Changing an antibody's contacts with a bacterial four helix bundle protein

The surface covered by this antibody Fv lay across the helices and adjoining loops of a bacterial four helix bundle protein. It offered exposed lysines, polar glutamines and a stretch of aromatic and aliphatic side chains.

Target sequence: MKRQLFKNYSYQFDKNERKLITTFCKQVVGQMNGDERFYGDIRAYNSIIEKLNSGAEEVKLTKEEKTKLVLQLKENIKHIRKTMEKSWFIKRWLYKSMLGQYINILSTHFEE

Starting antibody: VH: QVQLVQSGAEVKKPGASVKVSCKASGYDFTDYYINWVRQATGQGLEWMGWINAELGRTGYAQKFQGRVTMTRNTSISTAYMELSSLRSEDTAVYYCARRPKPPPLNFLDYWGQGTTVTVSS VL: QSVLTQPPSVSAAPGQKVTISCSGSSSNIGDFAVSWYQQLPGTAPKLLIYDNSLRASGIPDRFSGSKSGTSATLGITGLQTGDEADYYCGTYDESSNGGTVFGGGTKLTVL

The predicted pose of the binder on its target:
């Protein structure tokens, strides 16, 4: 029997996970606005935000939305690791906390 | 040591353009965004826009859309802000500042020394 | 374009305590972390507080930050004449095309 993480594209994110995902999606969309090459990406991220804010206990993502979310989580992890290696001014605890949260979302919901 | 060093003061007439440079050192320039912020005399800070140093993508505050162009040259770790159709209200100190890329980080951790631009007839 | 509201000025005597408020909305402070900047006279702004409450490197613990709902607060205790500066809150806003919005600034006078 397949688990909820993949086969149904249906997920139950907790309150903190929803806040984290919607927050980074909003920032990523802001960085893509006005660029026609990313209109599809913007639409997908806005749809994810809308679904996470709907109040439904179960969030149903399309294949495109799930794929983009997983890819974005991996990119966030990559950038955090790179920043941690080179940063002497930002407390490593903040970066470790962010990294842990992203890894936990991937492992809990997407078997990564 | 992280540094952002800006070009020198400029005096311009209304209708002209100005291009301010911001040279980064002490870190990998392509790992961060560069933001531009200006401050008129006796006024507050006003965000103008950002540039992704790696990709060259930009986002501009609505107020400056159509008049501002932000660019960079990665080979010399330098960001540029060009403001066209200058008016007396554009008289200000212009700052560049660095922002970490990983969302949801949104703070500006290092700032340039500022470039005074004076627009007068 | 100040979408964040700060008092224009505050003052107190050396050794005293002040707080500086920063009021926003759900589209900014409500969803995003707040940073604070100190601008000493004639200088560039300097990062003071990030992620609502974390002090930047070299900032003494008499500077503190907090956030509740759509408002943020900078606290400064043990005021010194060298703290006389302009203070700005900043955060991301959903409508800003990926950028930072600032409060209007607060001039701190140490009397």
């Amino acid at each position: 029997m397949k688990r909820q993480l993949f086969k149904n594209y249906s997920y139950q994110f907790d309150k903190n996970e929803r806040k984290l995902i919607t927050t980074f999606c909003k920032q990523v969309v802001g960085q893509m606005n006005g660029d026609e090459r990313f209109y599809g990406d913007i639409r997908a991220y806005n749809s994810i935000i809308e679904k996470l804010n709907s109040g439904a206990e179960e969030v149903k993502l399309t294949k495109e939305e799930k794929t983009k979310l997983v890819l974005q989580l991996k990119e966030n992890i990559k950038h955090i690791r790179k920043t941690m290696e080179k940063s002497w001014f930002i407390k490593r605890w903040l970066y470790k906390s962010m990294l842990g949260q992203y890894i936990n979302i991937l492992s809990t919901h997407f078997e990564e | 040591q992280v540094q952002l060093v800006q070009s020198g003061a400029e005096v311009k007439k209304p209708g002209a353009s100005v291009k301010v440079s911001c040279k980064a050192s002490g870190y990998d320039f392509t790992d961060y965004y560069i933001n531009w912020v200006r401050q008129a005399t006796g006024q507050g800070l006003e965000w103008m826009g950002w540039i992704n140093a790696e990709l060259g993508r930009t986002g501009y505050a609505q107020k400056f859309q159509g008049r501002v162009t932000m660019t960079r040259n990665t080979s010399i770790s330098t960001a540029y802000m060009e403001l066209s159709s200058l008016r007396s209200e554009d008289t200000a100190v212009y700052y560049c500042a660095r922002r970490p890329k990983p969302p949801p980080l949104n703070f500006l951790d290092y700032w340039g020394q500022g470039t005074t631009v004076t627009v007068s007839s | 374009q100040s979408v964040l509201t700060q008092p224009p000025s505050v003052s107190a005597a050396p050794g005293q305590k002040v707080t500086i408020s920063c009021s926003g909305s759900s589209s900014n402070i409500g969803d995003f972390a707040v940073s604070w900047y100190q601008q000493l006279p004639g200088t560039a702004p300097k990062l003071l507080i990030y992620d609502n409450s974390l002090r930047a490197s070299g900032i003494p613990d008499r500077f503190s930050g907090s956030k509740s709902g759509t408002s943020a607060t900078l606290g400064i205790t043990g005021l010194q004449t060298g703290d006389e500066a302009d203070y700005y809150c900043g955060t991301y806003d959903e409508s800003s095309n990926g950028g930072t919005v600032f409060g209007g600034g607060t001039k701190l006078t140490v009397l």

None of these antibodies was made or assayed, so all structures and binding effects are computed predictions. Antibody residues carry HC for the heavy chain or LC for the light chain, and residues without a prefix belong to the target. Numbering runs sequentially along each chain and follows no antibody scheme.

In the starting model, the third heavy-chain loop, CDR-H3, occupied the middle of the site. HC P102 rested on H79 and I80, HC P103 on F24, Q27 and N76, and HC L105 on Y95 and M98. Around them, acidic residues of both antibody chains paired with target lysines. At each step, a script applied changes to the best design so far, called the incumbent.

Step 1, HC L105Y + LC G30Q, was predicted to weaken binding greatly. HC L105 had packed against Y95 and M98 while its backbone hydrogen-bonded to Q27, and the backbone of LC G30 had bonded to K19. Tyrosine may have been too bulky for the leucine's place, or the light-chain loop may have needed glycine's flexibility. The variant could not be placed reliably on the target, so its contacts were unknown.

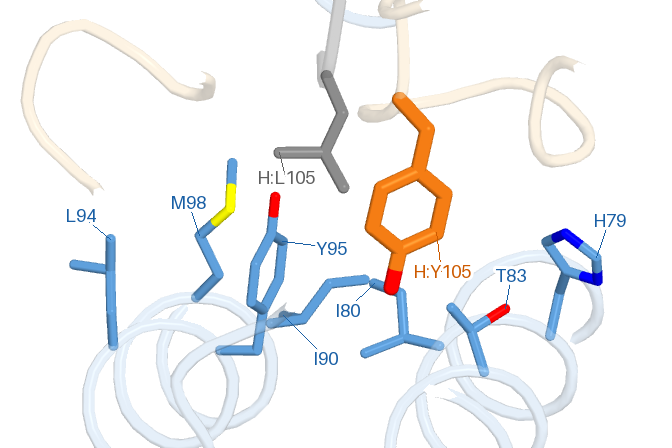
HC L105Y is shown near target L94, Y95 and M98, with the old side chain gray, the new one orange and target residues blue. Throughout, dashed lines are the polar contacts of just the one model drawn; the discussion ignores those that don't recur across predictions.

Step 2, HC R57Y + HC P102M, gave a large predicted loss. HC R57, in CDR-H2, had touched F38 while lying near the like charge of R37. Tyrosine removed that charge, but any relief may have been outweighed by losing the rigid ring of HC P102 against H79 and I80. No dependable model of the complex emerged to check this.

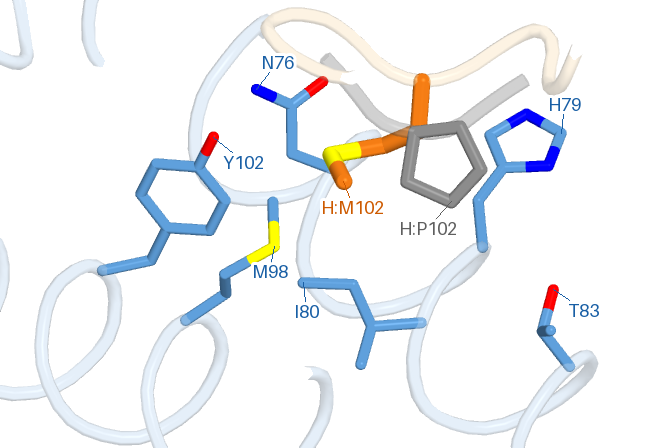
HC P102M is shown with target H79, I80 and M98.

In step 3, HC L105H + LC S57I was predicted to be strongly deleterious. Histidine put a polar ring where leucine had met Y95 and M98, and isoleucine enlarged a CDR-L2 serine that had touched F89. Either could have spoiled the fit, and the new binding geometry was uncertain.

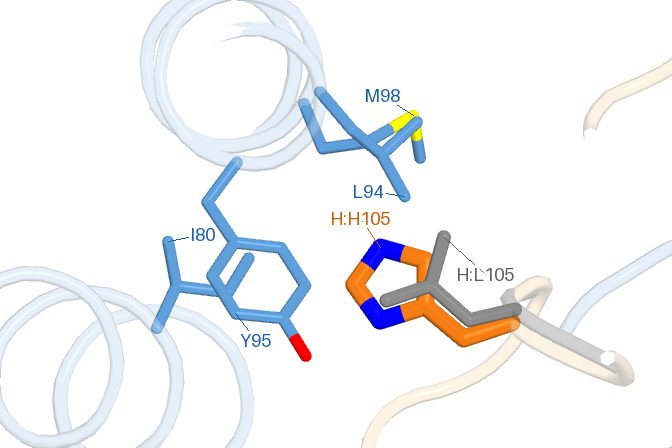
HC L105H appears beside target I80, L94, Y95 and M98.

The predicted effect of step 4, HC P100T + LC G98D, was strongly negative. HC P100 had only grazed Y95, as LC G98 had G30 and Q31. Such light contacts did not explain the result, and the new ones could not be assigned. Proline restricts a backbone and glycine permits unusual turns, so altered loop shape was one possible cause.

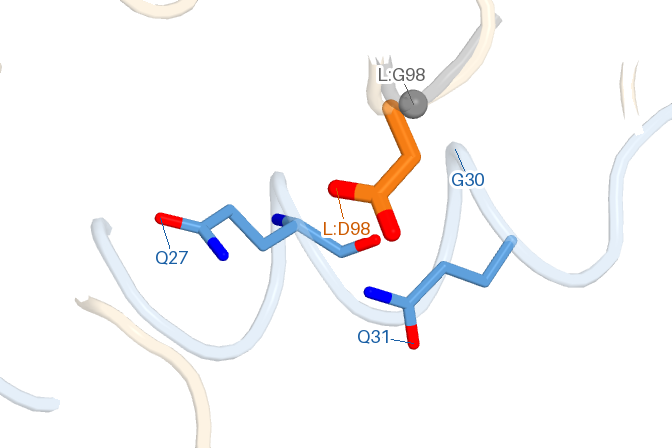
LC G98D is laid onto the earlier design's pose, near target Q27, G30 and Q31.

Step 5, HC L105S + LC S57I, was predicted to diminish binding sharply. The modelled complex was unreliable, but a small, polar serine would offer Y95 and M98 little of leucine's nonpolar surface. Because LC S57I, beside F89, was also present in step 3, neither loss could be pinned on HC position 105 alone.

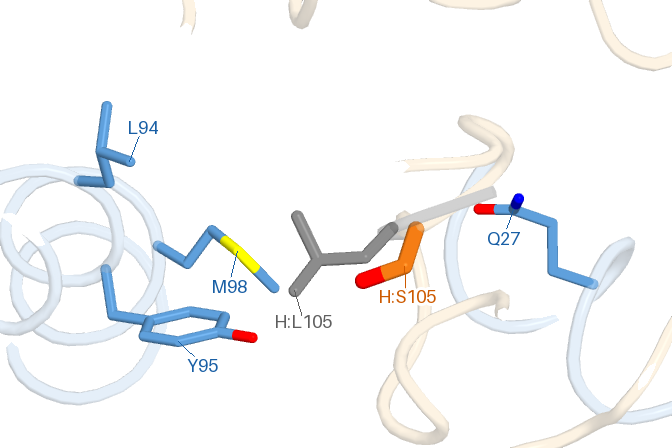
HC L105S is drawn with target Q27, Y95 and M98.

Step 6, HC P100E + LC N97S, brought a predicted loss. Both original residues had been marginal to the interface, HC P100 near Y95 and LC N97 near G30 and N33. With no trustworthy placement for the variant, the contacts left the cause open, although trading proline for a flexible, charged residue might have loosened CDR-H3.

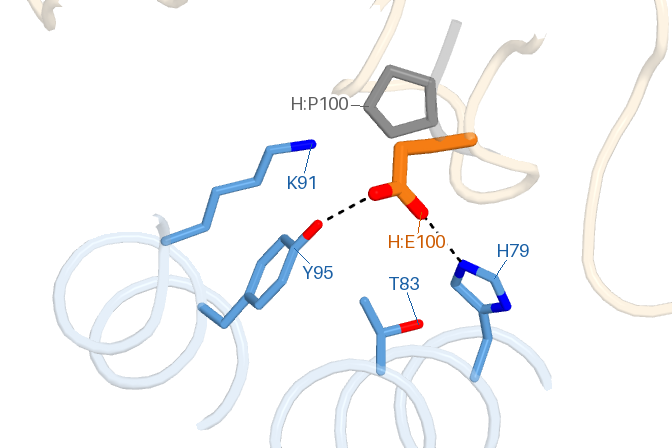
HC P100E is shown with target T83, K91 and Y95.

In step 7, HC P102A + LC Y92L was predicted to weaken binding severely. Alanine removed the ring that had rested on H79 and I80. In CDR-L3, LC Y92 had lain against Q27 and hydrogen-bonded to the backbone of K26, a bond that a leucine side chain cannot make. Both removals may have mattered, though the resulting interface was unresolved.

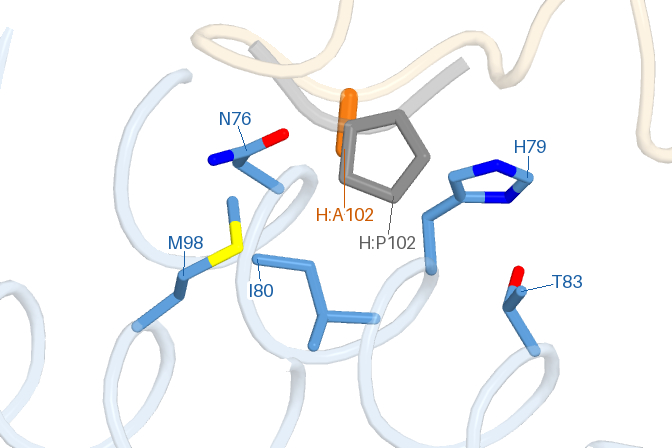
HC P102A appears near target N76, H79 and I80.

Step 8, HC P100R + LC Y92T, produced a large predicted loss. Arginine put a long, charged side chain where proline had brushed Y95, and threonine was probably too short to reach the K26 backbone as tyrosine had. These were inferences from the old contacts, since the variant found no convincing position.

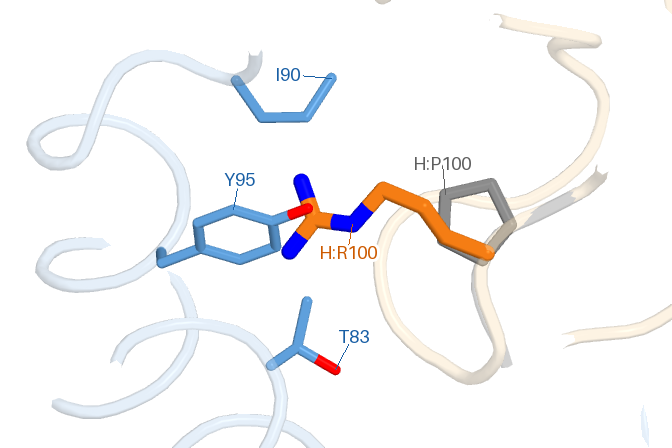
HC P100R is overlaid on the earlier design's pose, with target T83, I90 and Y95.

Step 9, HC L105P + HC F107L, was predicted to be highly deleterious. The original pair had covered Y95, M98 and I90. Both replacements were nonpolar, yet no well-defined complex resulted, which suggested that this patch required a particular side-chain or backbone shape as well as hydrophobicity.

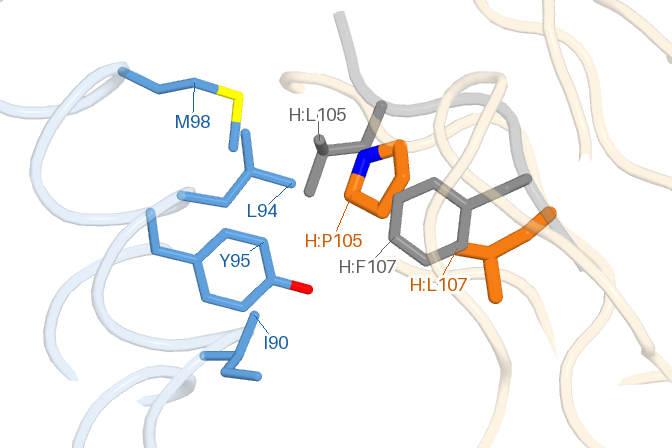
HC L105P + HC F107L is shown against target I90, L94, Y95 and M98.

For step 10, HC P104T + LC D51L, the predicted effect was negative. HC P104 had contacted T23, and LC D51 had contacted L94. Leucine might seem the better partner for L94, but any benefit could have been masked by removing a proline from CDR-H3. The model was too uncertain to show whether the leucines met.

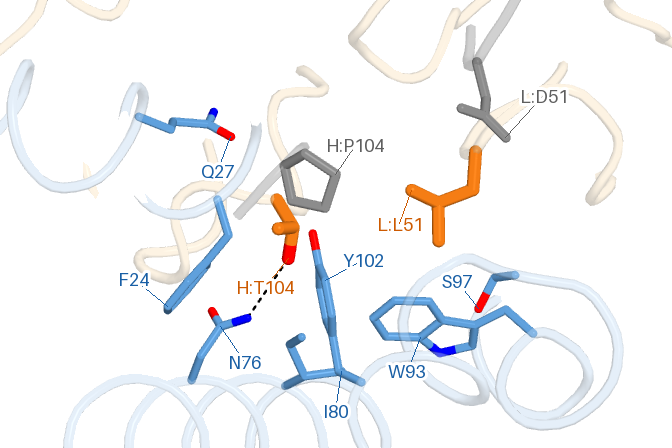
HC P104T + LC D51L is drawn with target F24, Q27, W93 and Y102.

Step 11, HC R57V + HC D109L, was predicted to diminish binding greatly. Valine shortened the side chain that had reached F38, while HC D109 had scarcely met I90. An aspartate at the base of CDR-H3 often helps organize the loop, so the damage may have been indirect. The variant's own contacts remained unclear.

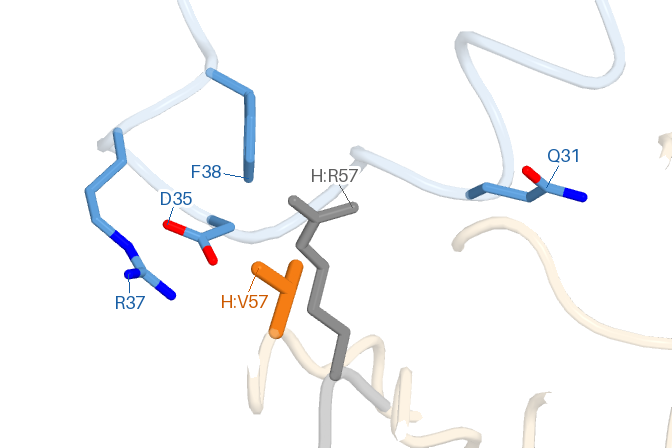
HC R57V appears with target Q31, D35, R37 and F38.

Step 12, LC F32I + LC R55K, had a strongly negative predicted effect. LC F32, in CDR-L1, had lain across T23 and K26, whereas LC R55 had only skimmed K91. A branched isoleucine may have been a poor substitute for a flat ring against the helix, though no reliable structure supported this. The starting design was still the incumbent.

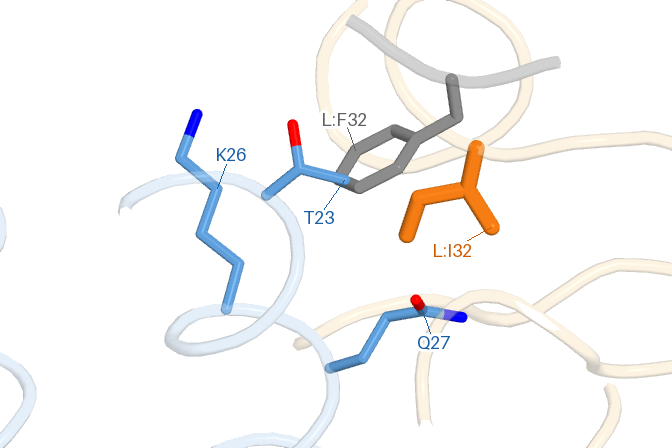
LC F32I is shown beside target T23, K26 and Q27.

Step 13, HC P103L + LC N97S, was predicted to strengthen binding greatly, and the variant became the incumbent. HC L103 kept the proline's packing with F24, Q27 and N76 and its backbone hydrogen bond to Y102, and added a backbone bond to N76. Leucine has the amide hydrogen that proline lacks and a larger nonpolar side chain, which may have suited this mixed aromatic and polar site. LC S97 made only glancing contact with G30.

Elsewhere, HC K101 settled against H79, LC F32 reached Q27, and the backbone bond to Q27 passed from HC L105 to HC P104, while HC Y33 lost its packing with Q31. The contacts pointed toward HC P103L as the cause, but neither change was tried alone.

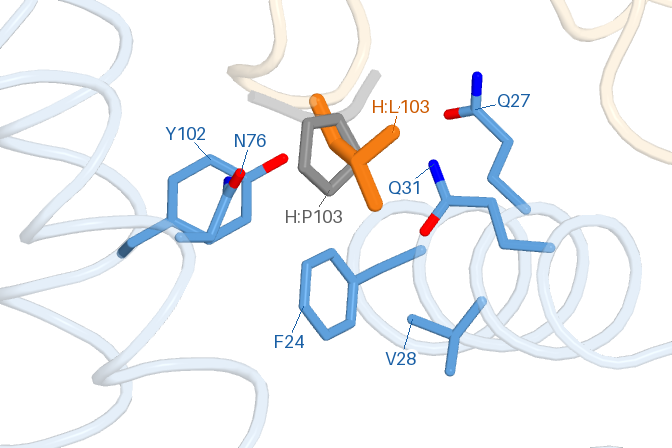
HC P103L is shown among target F24, Q27, N76 and Y102.

Step 14 applied HC P104R + LC Y50W to the new incumbent, was predicted to be deleterious, and was not kept. HC R104 reached M98 and hydrogen-bonded to Q101 but gave up the backbone bond to Q27. At the framework position, LC W50 touched M98 where tyrosine had covered I90 and L94. HC L103 gained contact with V28 and traded its bond to Y102 for one to Q27, HC Y33 regained its packing with Q31, and HC D28 lost its salt bridge to K86. The larger side chains seemed to have shifted the interface, making new contacts at the expense of better ones.

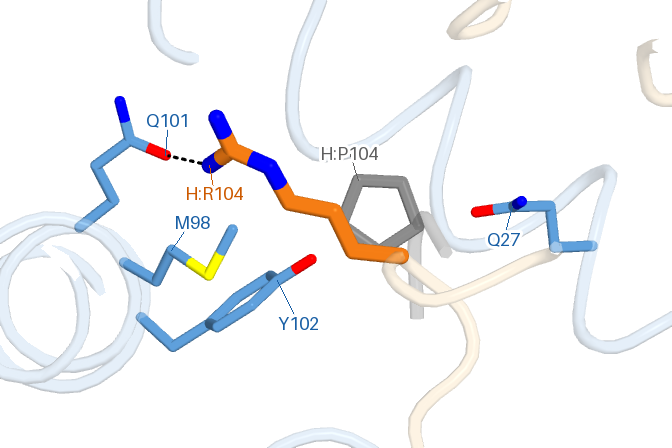
HC P104R is drawn with target Q27, M98, Q101 and Y102.

Step 15, LC L54I + LC E94D, gave a predicted gain, and both changes were carried forward. In the incumbent, LC L54 had packed only against W93, whereas LC I54 met K91, W93 and L94, perhaps because branching nearer the backbone fitted this surface better. The shorter LC D94 kept the salt bridge to K26 without the glutamate's packing. LC S97 also gained a backbone hydrogen bond to N33, and LC Y92 lost its bond to the K26 backbone. Broader nonpolar contact was a plausible explanation, although the credit belonged to the pair.

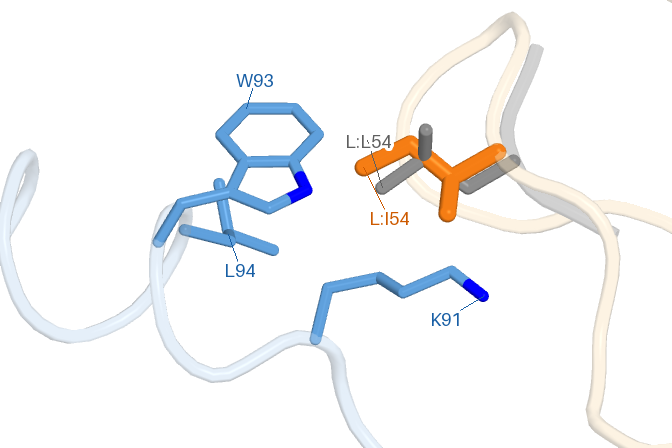
LC L54I appears beside target K91, W93 and L94.

In step 16, HC L103V + LC I54K was predicted to weaken binding, and the incumbent stayed. HC V103 retained contact with F24 and Q27, kept the backbone bonds to N76 and Y102, and added V28. LC K54, however, barely reached L94 and no longer packed against K91 or W93. Other CDR-H3 residues gained contacts with T23, Q27 and K91, but HC R57 lost a salt bridge it had formed with D35, and LC D31 and LC F32 withdrew from T23 and Q27, respectively. A positive charge on a nonpolar patch beside K91 looked the likelier cause, though valine could not be cleared.

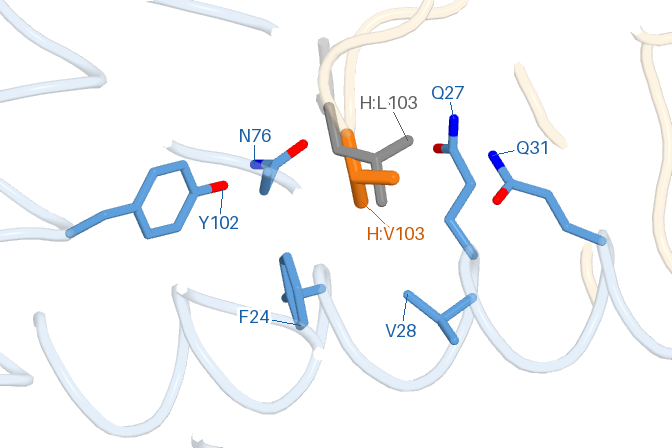
HC L103V is shown with target F24, Q27, V28, N76 and Y102.

Step 17, HC D31G + HC R57L, was predicted to diminish binding and was set aside. HC D31, in CDR-H1, had packed against K82 and formed salt bridges with K82 and K86, while glycine held no stable contact. HC L57 still touched F38 and avoided the like charge of R37, but it lacked arginine's salt bridge to D35 and hydrogen bond to the Q31 backbone. A new bridge from HC D28 to K82 apparently did not make up for these losses.

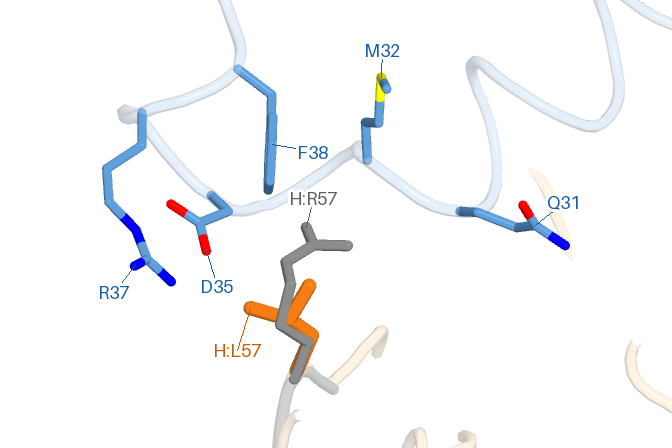
HC R57L is drawn near target Q31, D35, R37 and F38.

The best design overall was the incumbent from step 15, carrying HC P103L + LC L54I + LC E94D + LC N97S. It was predicted to bind far more strongly than the starting antibody, and its interface was modelled with confidence.

Final antibody: VH: QVQLVQSGAEVKKPGASVKVSCKASGYDFTDYYINWVRQATGQGLEWMGWINAELGRTGYAQKFQGRVTMTRNTSISTAYMELSSLRSEDTAVYYCARRPKPLPLNFLDYWGQGTTVTVSS VL: QSVLTQPPSVSAAPGQKVTISCSGSSSNIGDFAVSWYQQLPGTAPKLLIYDNSIRASGIPDRFSGSKSGTSATLGITGLQTGDEADYYCGTYDDSSSGGTVFGGGTKLTVL

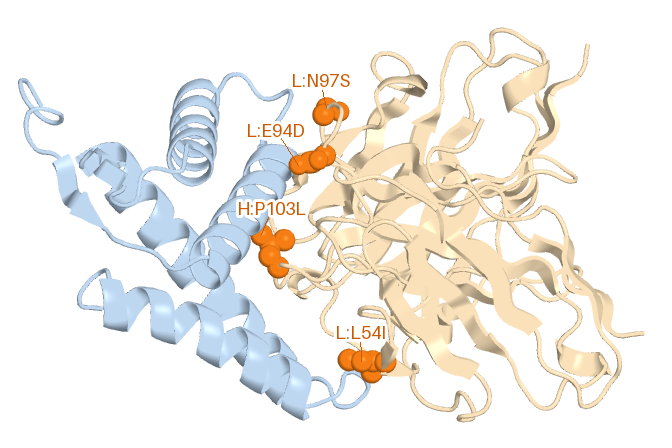
The whole final complex is shown with the target pale blue, the antibody pale orange and the side chains that differ from the start as orange spheres.

For this target, the predictions favored a closely fitted, largely nonpolar CDR-H3. That meant leucine at HC 103 against F24 and Q27, with its backbone bonded to N76 and Y102, along with HC P102 on H79 and I80, HC L105 on Y95 and M98, and HC F107 on I90. In the light chain, they favored the aromatic LC F32 and LC Y92 by Q27, LC Y50 over I90 and L94, and a branched, nonpolar side chain at LC 54 against K91, W93 and L94. Around this core they favored complementary charges: HC D28 and HC D31 toward the K82 and K86 patch, LC D31 and LC D94 toward the K19 and K26 patch, and HC R57 toward D35.

The predictions disfavored designs that replaced HC L105 or the prolines at HC 100, 102 and 104, exchanged the contacting aromatic residues, put lysine at LC 54, or removed the charges at HC 31 and HC 57. Because every change was made with a partner, these preferences were firmer for the combinations than for any single residue.